The target is a DUF3846 domain-containing protein from Faecalibacillus.

Target sequence: MKILIKHPETKPEELEILKLDLQNLSALLECWDIEVIKRPPFDELDIIILADGDGKLRDKQYNFEMWHGGIDKTVLVGTVLFVGINKQDQWIGLSNEQINFVKESFK

Starting nanobody (VHH), numbered sequentially like the target: QVQLQESGGGLVQAGGSLRLSCVASGRIPESWAMVWFRQAPGKERKFVAAIQNSSINYAESVKGRFTISRDNAKNTVHLQMNSLKPEDTAVYYCHSINFGPYRKYWGKGTQVTVSS

Every structure here is a prediction, and every statement about binding is inferred from those predictions without any measurement.

Problem. In the nanobody's CDR3, F99 packs against target D21, L22, L25, I34 and W91, and its backbone hydrogen-bonds to W91. What does F99Y do?

Solution. Predicted binding is much weaker, and the mutant cannot be placed on the target with confidence. Tyrosine adds only a hydroxyl, which suggests that this largely hydrophobic site lacks either the room or a partner for a polar tip. The starting design remains the incumbent, the best so far and the basis for the next mutant.

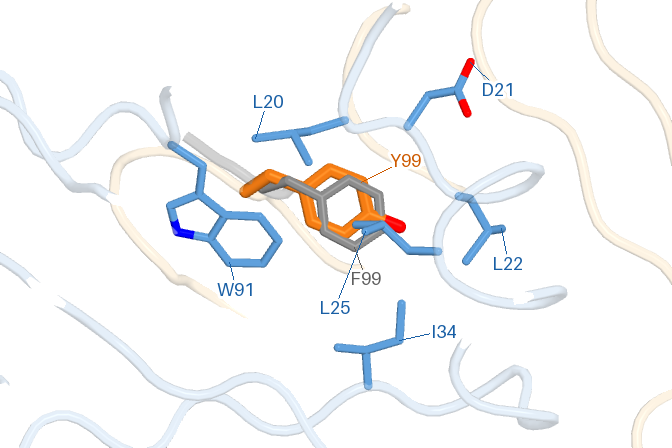
F99Y is shown with target L20, D21, L22, L25, I34 and W91, with the old side chain gray, the new one orange and target residues blue. These views use one predicted model apiece and draw its polar contacts as dashes; the text goes by what most predictions agree on, which may be fewer bonds.

Problem. A50 in CDR2 rests against W32, in a loop of the target. How does A50L fare?

Solution. It is strongly disfavored by the calculation, and no reliable pose emerges. Binder F37, F47 and N57 also touch this tryptophan, so leucine may fill space that the ring needs.

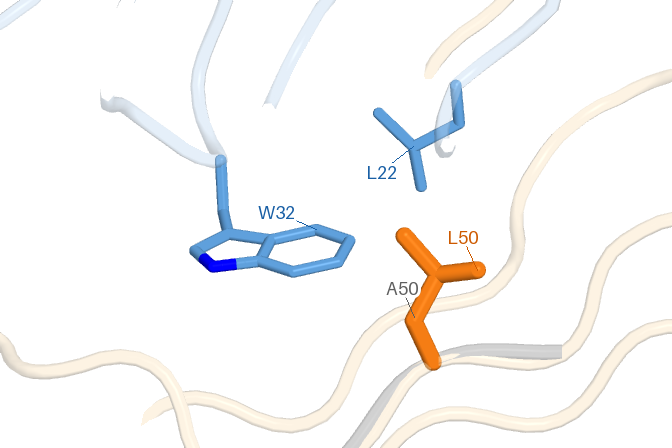
A50L, laid onto the incumbent's pose, is shown with target L22 and W32.

Problem. At the same position beside target W32, what is the effect of A50E?

Solution. The predicted effect is negative, though less so than with leucine, and the binding mode is again uncertain. Both replacements are larger than alanine, so crowding is a plausible shared cause. A50 stays.

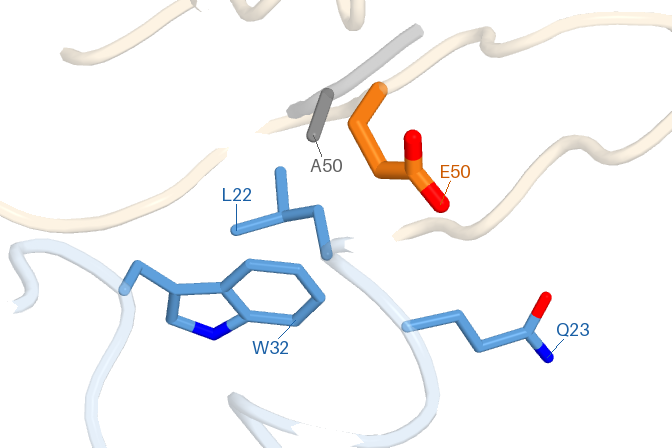
A50E is shown with target L22, Q23 and W32.

Problem. S55 in CDR2 hydrogen-bonds to Q23, in a target helix. What follows from S55L?

Solution. Predicted binding is about the same. Leucine packs against Q23 in place of the hydrogen bond, so either that bond contributes little or the packing makes up for it. The incumbent keeps its serine.

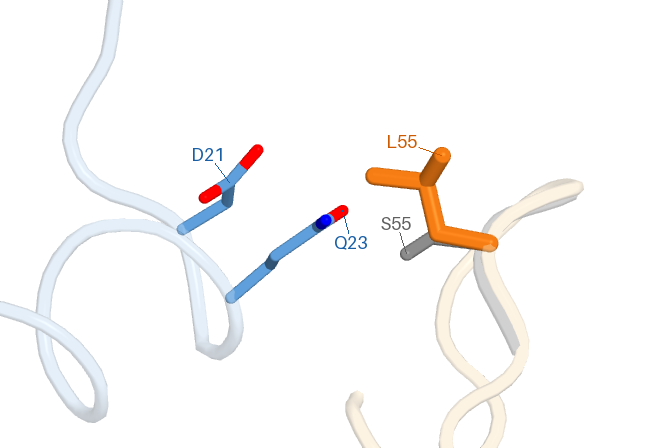
S55L is shown with target D21 and Q23.

Problem. Q52, also in CDR2, hydrogen-bonds to the backbone of target L22. How does the design respond to Q52D?

Solution. The predicted effect is neutral. The shorter aspartate loses the hydrogen bond and puts a negative charge near target D21. Both changes might be expected to hurt, and the contacts do not explain why they are tolerated. The substitution is not adopted.

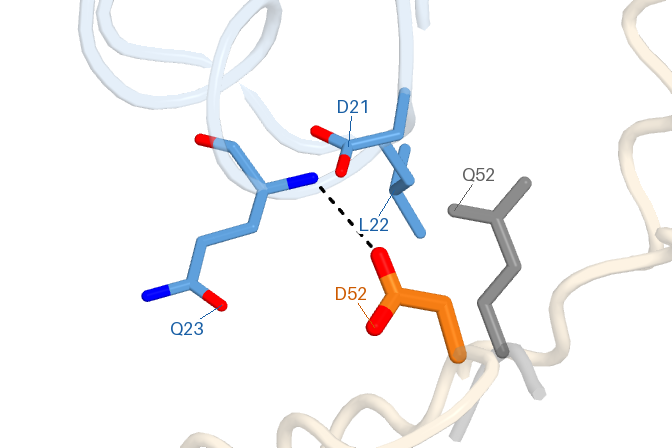
Q52D is shown with target D21, L22 and Q23.

Problem. P101 in CDR3 packs against D89, on a target strand. What happens with P101A?

Solution. The modelled interface deteriorates sharply, leaving no dependable pose. Proline restricts the backbone as alanine cannot, so it may hold CDR3 in a shape that presents the neighboring F99 and Y102 to the target.

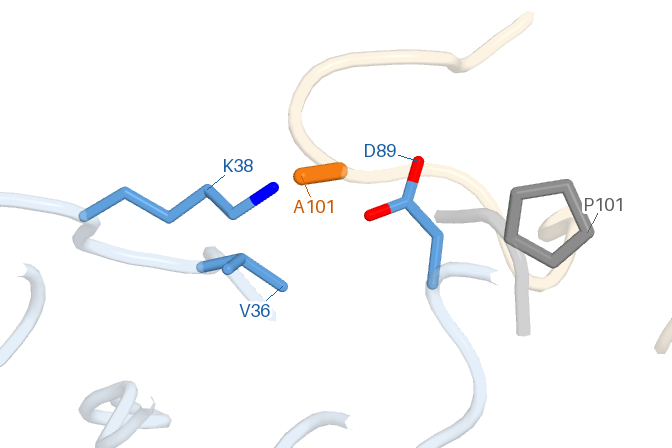
P101A, laid onto the incumbent's pose, is shown with target V36, K38 and D89.

Problem. Binder S55 hydrogen-bonds to target Q23, while N98 in CDR3 has no consistent contact with the target. What does the pair S55N/N98R do?

Solution. Predicted binding is far weaker, and the mutant has no well-defined placement. A long, charged arginine next to binder F99 could disturb the loop, but this mutant alone cannot show which substitution is responsible. Neither is kept.

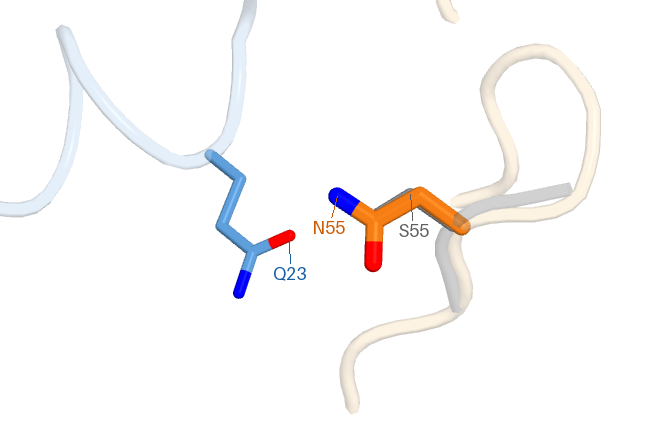
S55N from the double mutant, laid onto the incumbent's pose, is shown with target Q23.

Problem. P29 lies in CDR1 and makes no lasting contact with the target. What comes of P29S?

Solution. The modelled interface improves, and this mutant becomes the incumbent. Serine makes no steady contact either, but elsewhere binder H95 gains a hydrogen bond to target D33, and binder W106 now packs on the same aspartate. The effect appears indirect. Perhaps a freer CDR1 lets the nanobody settle differently, though the contacts do not reveal how.

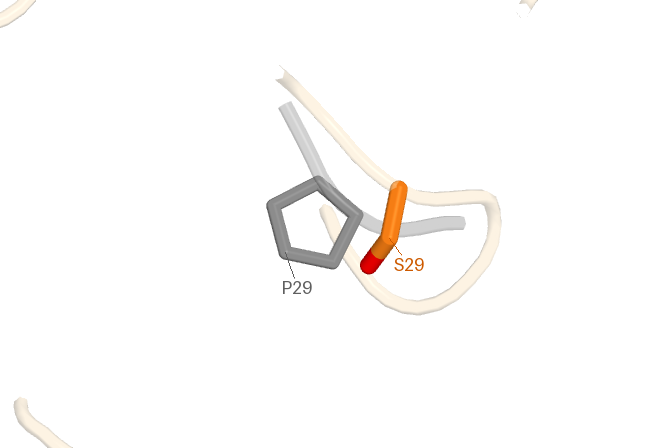
P29S is shown with no target residue near enough to be drawn.

Problem. In the incumbent, which now carries P29S, K104 of CDR3 forms a salt bridge with target D33 and a hydrogen bond to the backbone of target I34. How does K104Y compare?

Solution. The predicted effect is strongly negative, and the pose becomes unreliable. Tyrosine cannot form a salt bridge, and its rigid ring is unlikely to reach the backbone as lysine's flexible arm does. This acidic stretch of the target probably needs a positive partner.

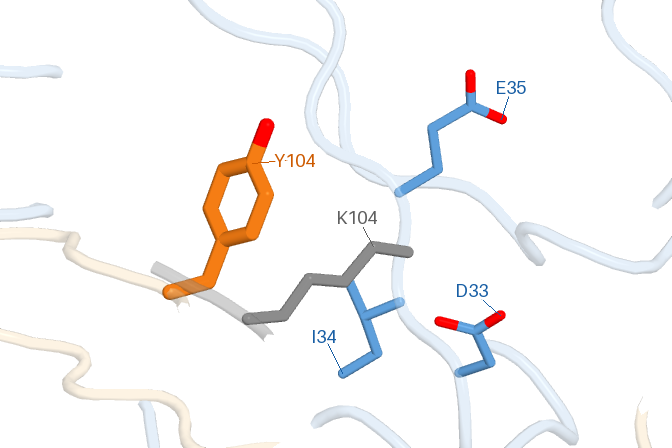
K104Y is shown with target D33, I34 and E35.

Problem. Binder S55 still hydrogen-bonds to target Q23. What does S55N do by itself?

Solution. The calculation is essentially indifferent, so the incumbent stands. Asparagine keeps a hydrogen bond to Q23 and also packs against it, while binder F37 loses its contact with target D33. This tolerance points to N98R as the likelier problem in the earlier pair, although that pair lacked P29S.

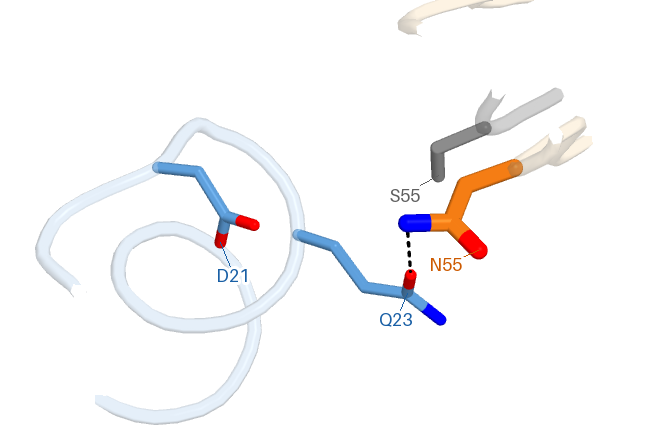
S55N is shown with target D21 and Q23.

Problem. Binder Q52 retains its hydrogen bond to the backbone of target L22. What is the result of Q52L?

Solution. Predicted binding is much weaker, with no trustworthy arrangement of the complex. The lost hydrogen bond is an incomplete explanation, because aspartate gives it up without penalty. More likely, a branched, nonpolar side chain is a poor fit beside the target's backbone and D21, where polar residues are accepted.

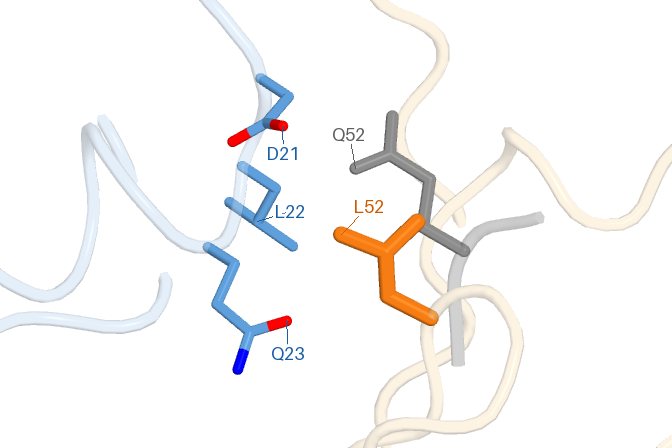
Q52L is shown with target D21, L22 and Q23.

Problem. In the incumbent, P101 only grazes target D89. How does P101S fare?

Solution. The mutant is heavily disfavored by the calculation and finds no convincing pose. Serine could in principle hydrogen-bond to an aspartate, yet it fails as alanine does. Since proline's direct contact is so light, its value probably lies in shaping the loop.

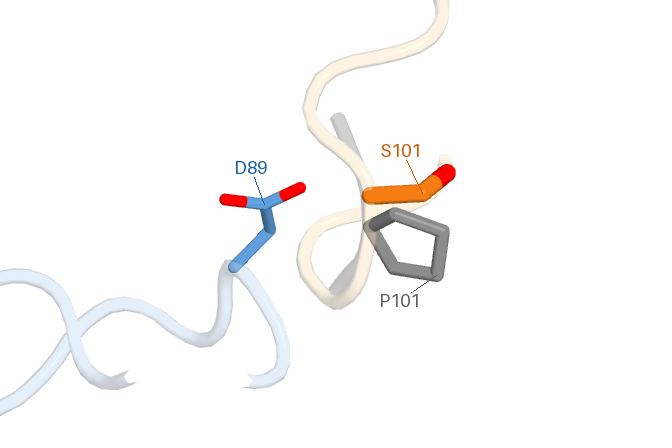
P101S is shown with target D89.

Problem. Y102 in CDR3 packs on target V36 and W91 and hydrogen-bonds to the backbone of target I34. What does Y102F change?

Solution. Predicted binding is stronger, and Y102F joins P29S in the incumbent. Phenylalanine keeps the packing on V36 and W91 and gives up the hydrogen bond. A partly buried hydroxyl must shed water to make such a bond, and here the plain ring may simply suit its hydrophobic neighbors better.

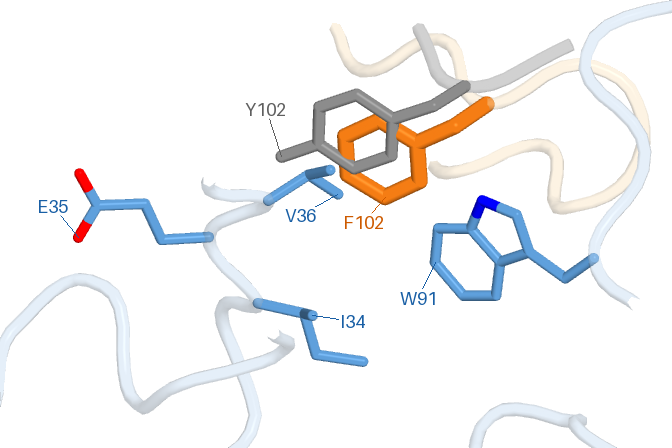
Y102F is shown with target I34, E35, V36 and W91.

Problem. Binder F99 continues to pack against target D21, L22, L25, I34 and W91. What is the effect of F99N?

Solution. The modelled interface deteriorates badly, and its geometry is left in doubt. A small polar amide is unlikely to cover the leucines, isoleucine and tryptophan as a phenyl ring does. Taken with F99Y, this suggests a site that is particular about both shape and polarity.

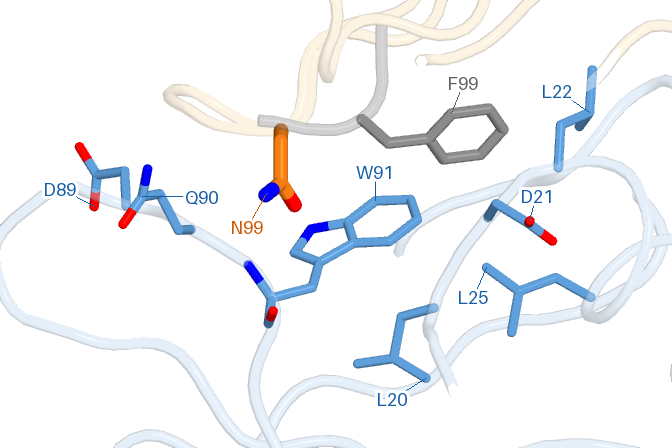
F99N is shown with target D21, L22, L25 and W91 among the surrounding residues.

Problem. Binder P101 now brushes target Q88 and D89. What happens with P101L?

Solution. The predicted effect is again strongly negative, with no settled pose. Small, polar and larger hydrophobic replacements have now all fared poorly. None has proline's ring, which supports the inference that backbone constraint is what matters.

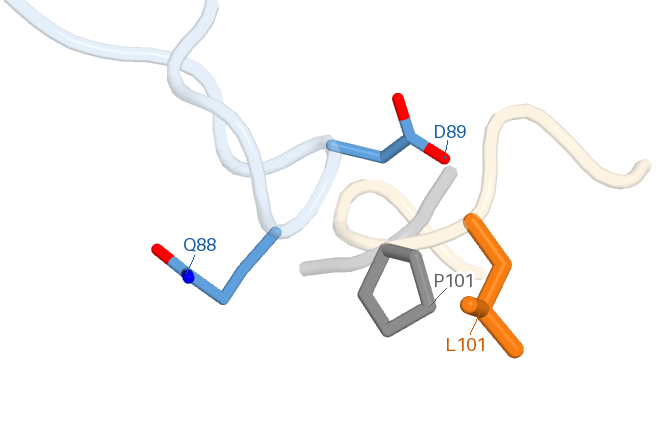
P101L is shown with target Q88 and D89.

Problem. Binder S55 hydrogen-bonds to target Q23, and binder F99 sits against target D21, L22, L25, I34 and W91. How does S55G/F99V perform?

Solution. Predicted binding is far weaker, although a pose is still obtained. Glycine hardly reaches Q23, and valine keeps D21, L25 and W91 but loses L22 and I34. Binder Q52 and I97 now pack on target L22, and binder N57 hydrogen-bonds to target Q23, without making up the loss. The smaller side chain at 99 is the likelier cause, given that position's sensitivity, but neither substitution is tested alone.

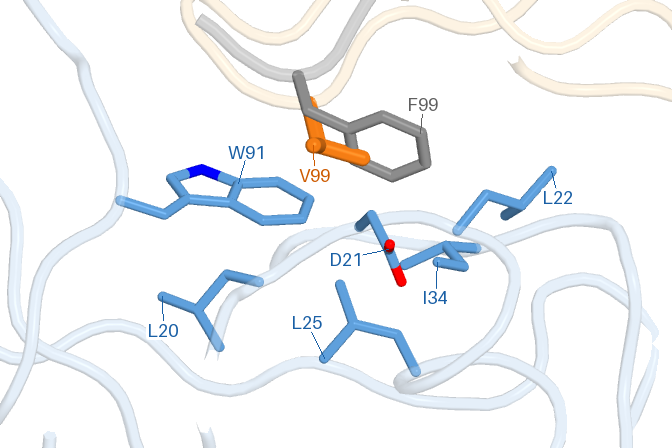
F99V from the double mutant is shown with target L20, D21, L22, L25, I34 and W91.

Problem. The incumbent's F102 lies against target V36 and W91. What does F102R do?

Solution. It is disfavored by the calculation by a wide margin, and the placement is uncertain. Arginine can stack on tryptophan, but here it would bring a charge onto a hydrophobic patch that seems to prefer a neutral ring.

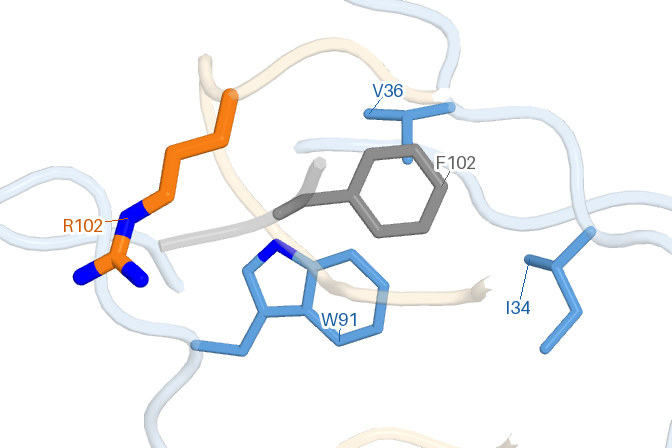
F102R, laid onto the incumbent's pose, is shown with target I34, V36 and W91.

Problem. At the same position against target V36 and W91, how does F102S compare?

Solution. The modelled interface deteriorates severely, again without a credible pose. Serine is probably too small and polar to cover the patch. With phenylalanine ahead of tyrosine, and both arginine and serine far behind phenylalanine, a nonpolar aromatic looks like the best match.

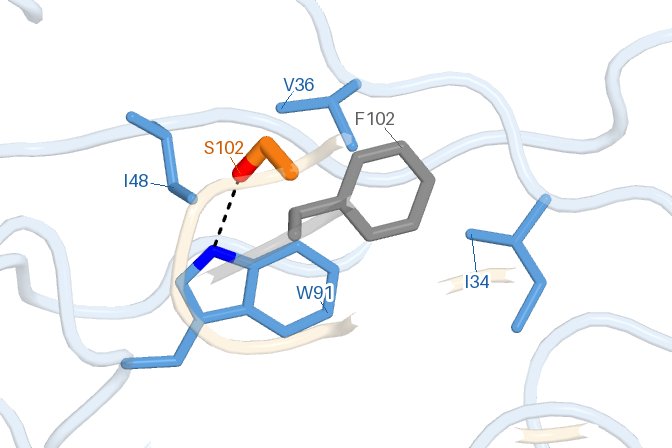
F102S is shown with target I34, V36, I48 and W91.

Problem. Binder S55 hydrogen-bonds to target Q23, and I97 in CDR3 makes only glancing contact with target L22 and W32. What results from S55N/I97M?

Solution. Predicted binding is much stronger, and the mutant becomes the incumbent. N55 packs on Q23, while M97 packs on target L22, D33 and I34. Binder H95 also gains packing on target D33, binder P101 on target D89, and binder F102 on target I34. Methionine's longer, unbranched chain plausibly fills space that isoleucine leaves open. S55N alone is neutral in an earlier background, so I97M is the likelier source of the gain, but it is not tested separately and the two may cooperate.

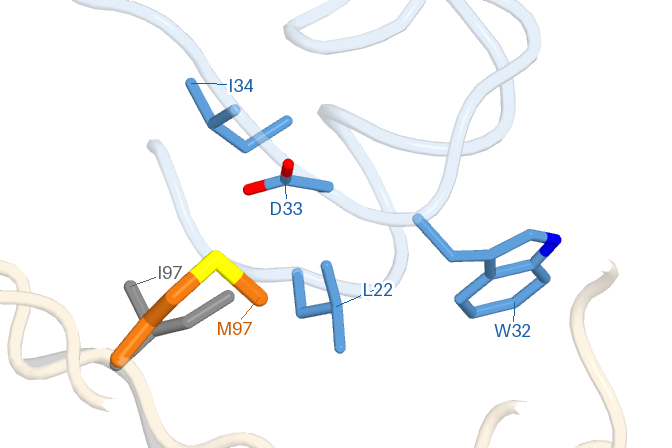
I97M from the double mutant is shown with target L22, W32, D33 and I34.

The best design overall carries P29S/S55N/I97M/Y102F. Its predicted binding is far stronger than that of the starting nanobody, and its interface is modelled with confidence.

Final sequence: QVQLQESGGGLVQAGGSLRLSCVASGRISESWAMVWFRQAPGKERKFVAAIQNSNINYAESVKGRFTISRDNAKNTVHLQMNSLKPEDTAVYYCHSMNFGPFRKYWGKGTQVTVSS

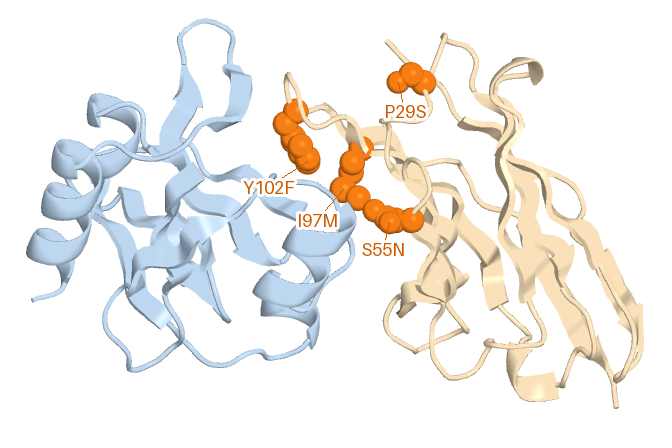
The final complex is shown with the target pale blue, the binder pale orange and the side chains that differ from the start as orange spheres.

The predictions favor a binder that covers the target's hydrophobic surface at L22, L25, I34, V36 and W91 with closely fitted nonpolar side chains. In this nanobody, that means phenylalanine at 99 and 102, with methionine at 97 as a probable further gain. A hydroxyl on either ring is disfavored, as are the small polar replacements at both positions and arginine at 102. Proline is preferred at binder position 101, apparently to hold the loop in shape.

The target's acidic residues are best met with positive charge and hydrogen bonds. In the final model, binder K104 pairs with target D33 and E35, framework R45 pairs with target D33 and D54, and binder H95 hydrogen-bonds to target D33. Of these, only K104 is tested, and replacing it with tyrosine is strongly disfavored. Target W32 rests against binder F37, F47, A50 and N57, and the predictions favor keeping position 50 small.

Near target D21 and Q23 there is more freedom. Binder position 55 accepts serine, asparagine or leucine, and position 52 accepts glutamine or aspartate but not leucine. Away from the contacts, serine is favored over proline at binder position 29, while arginine at 98 is suspect. Across the interface, the predictions favor snug packing and matched charge over preserving every hydrogen bond.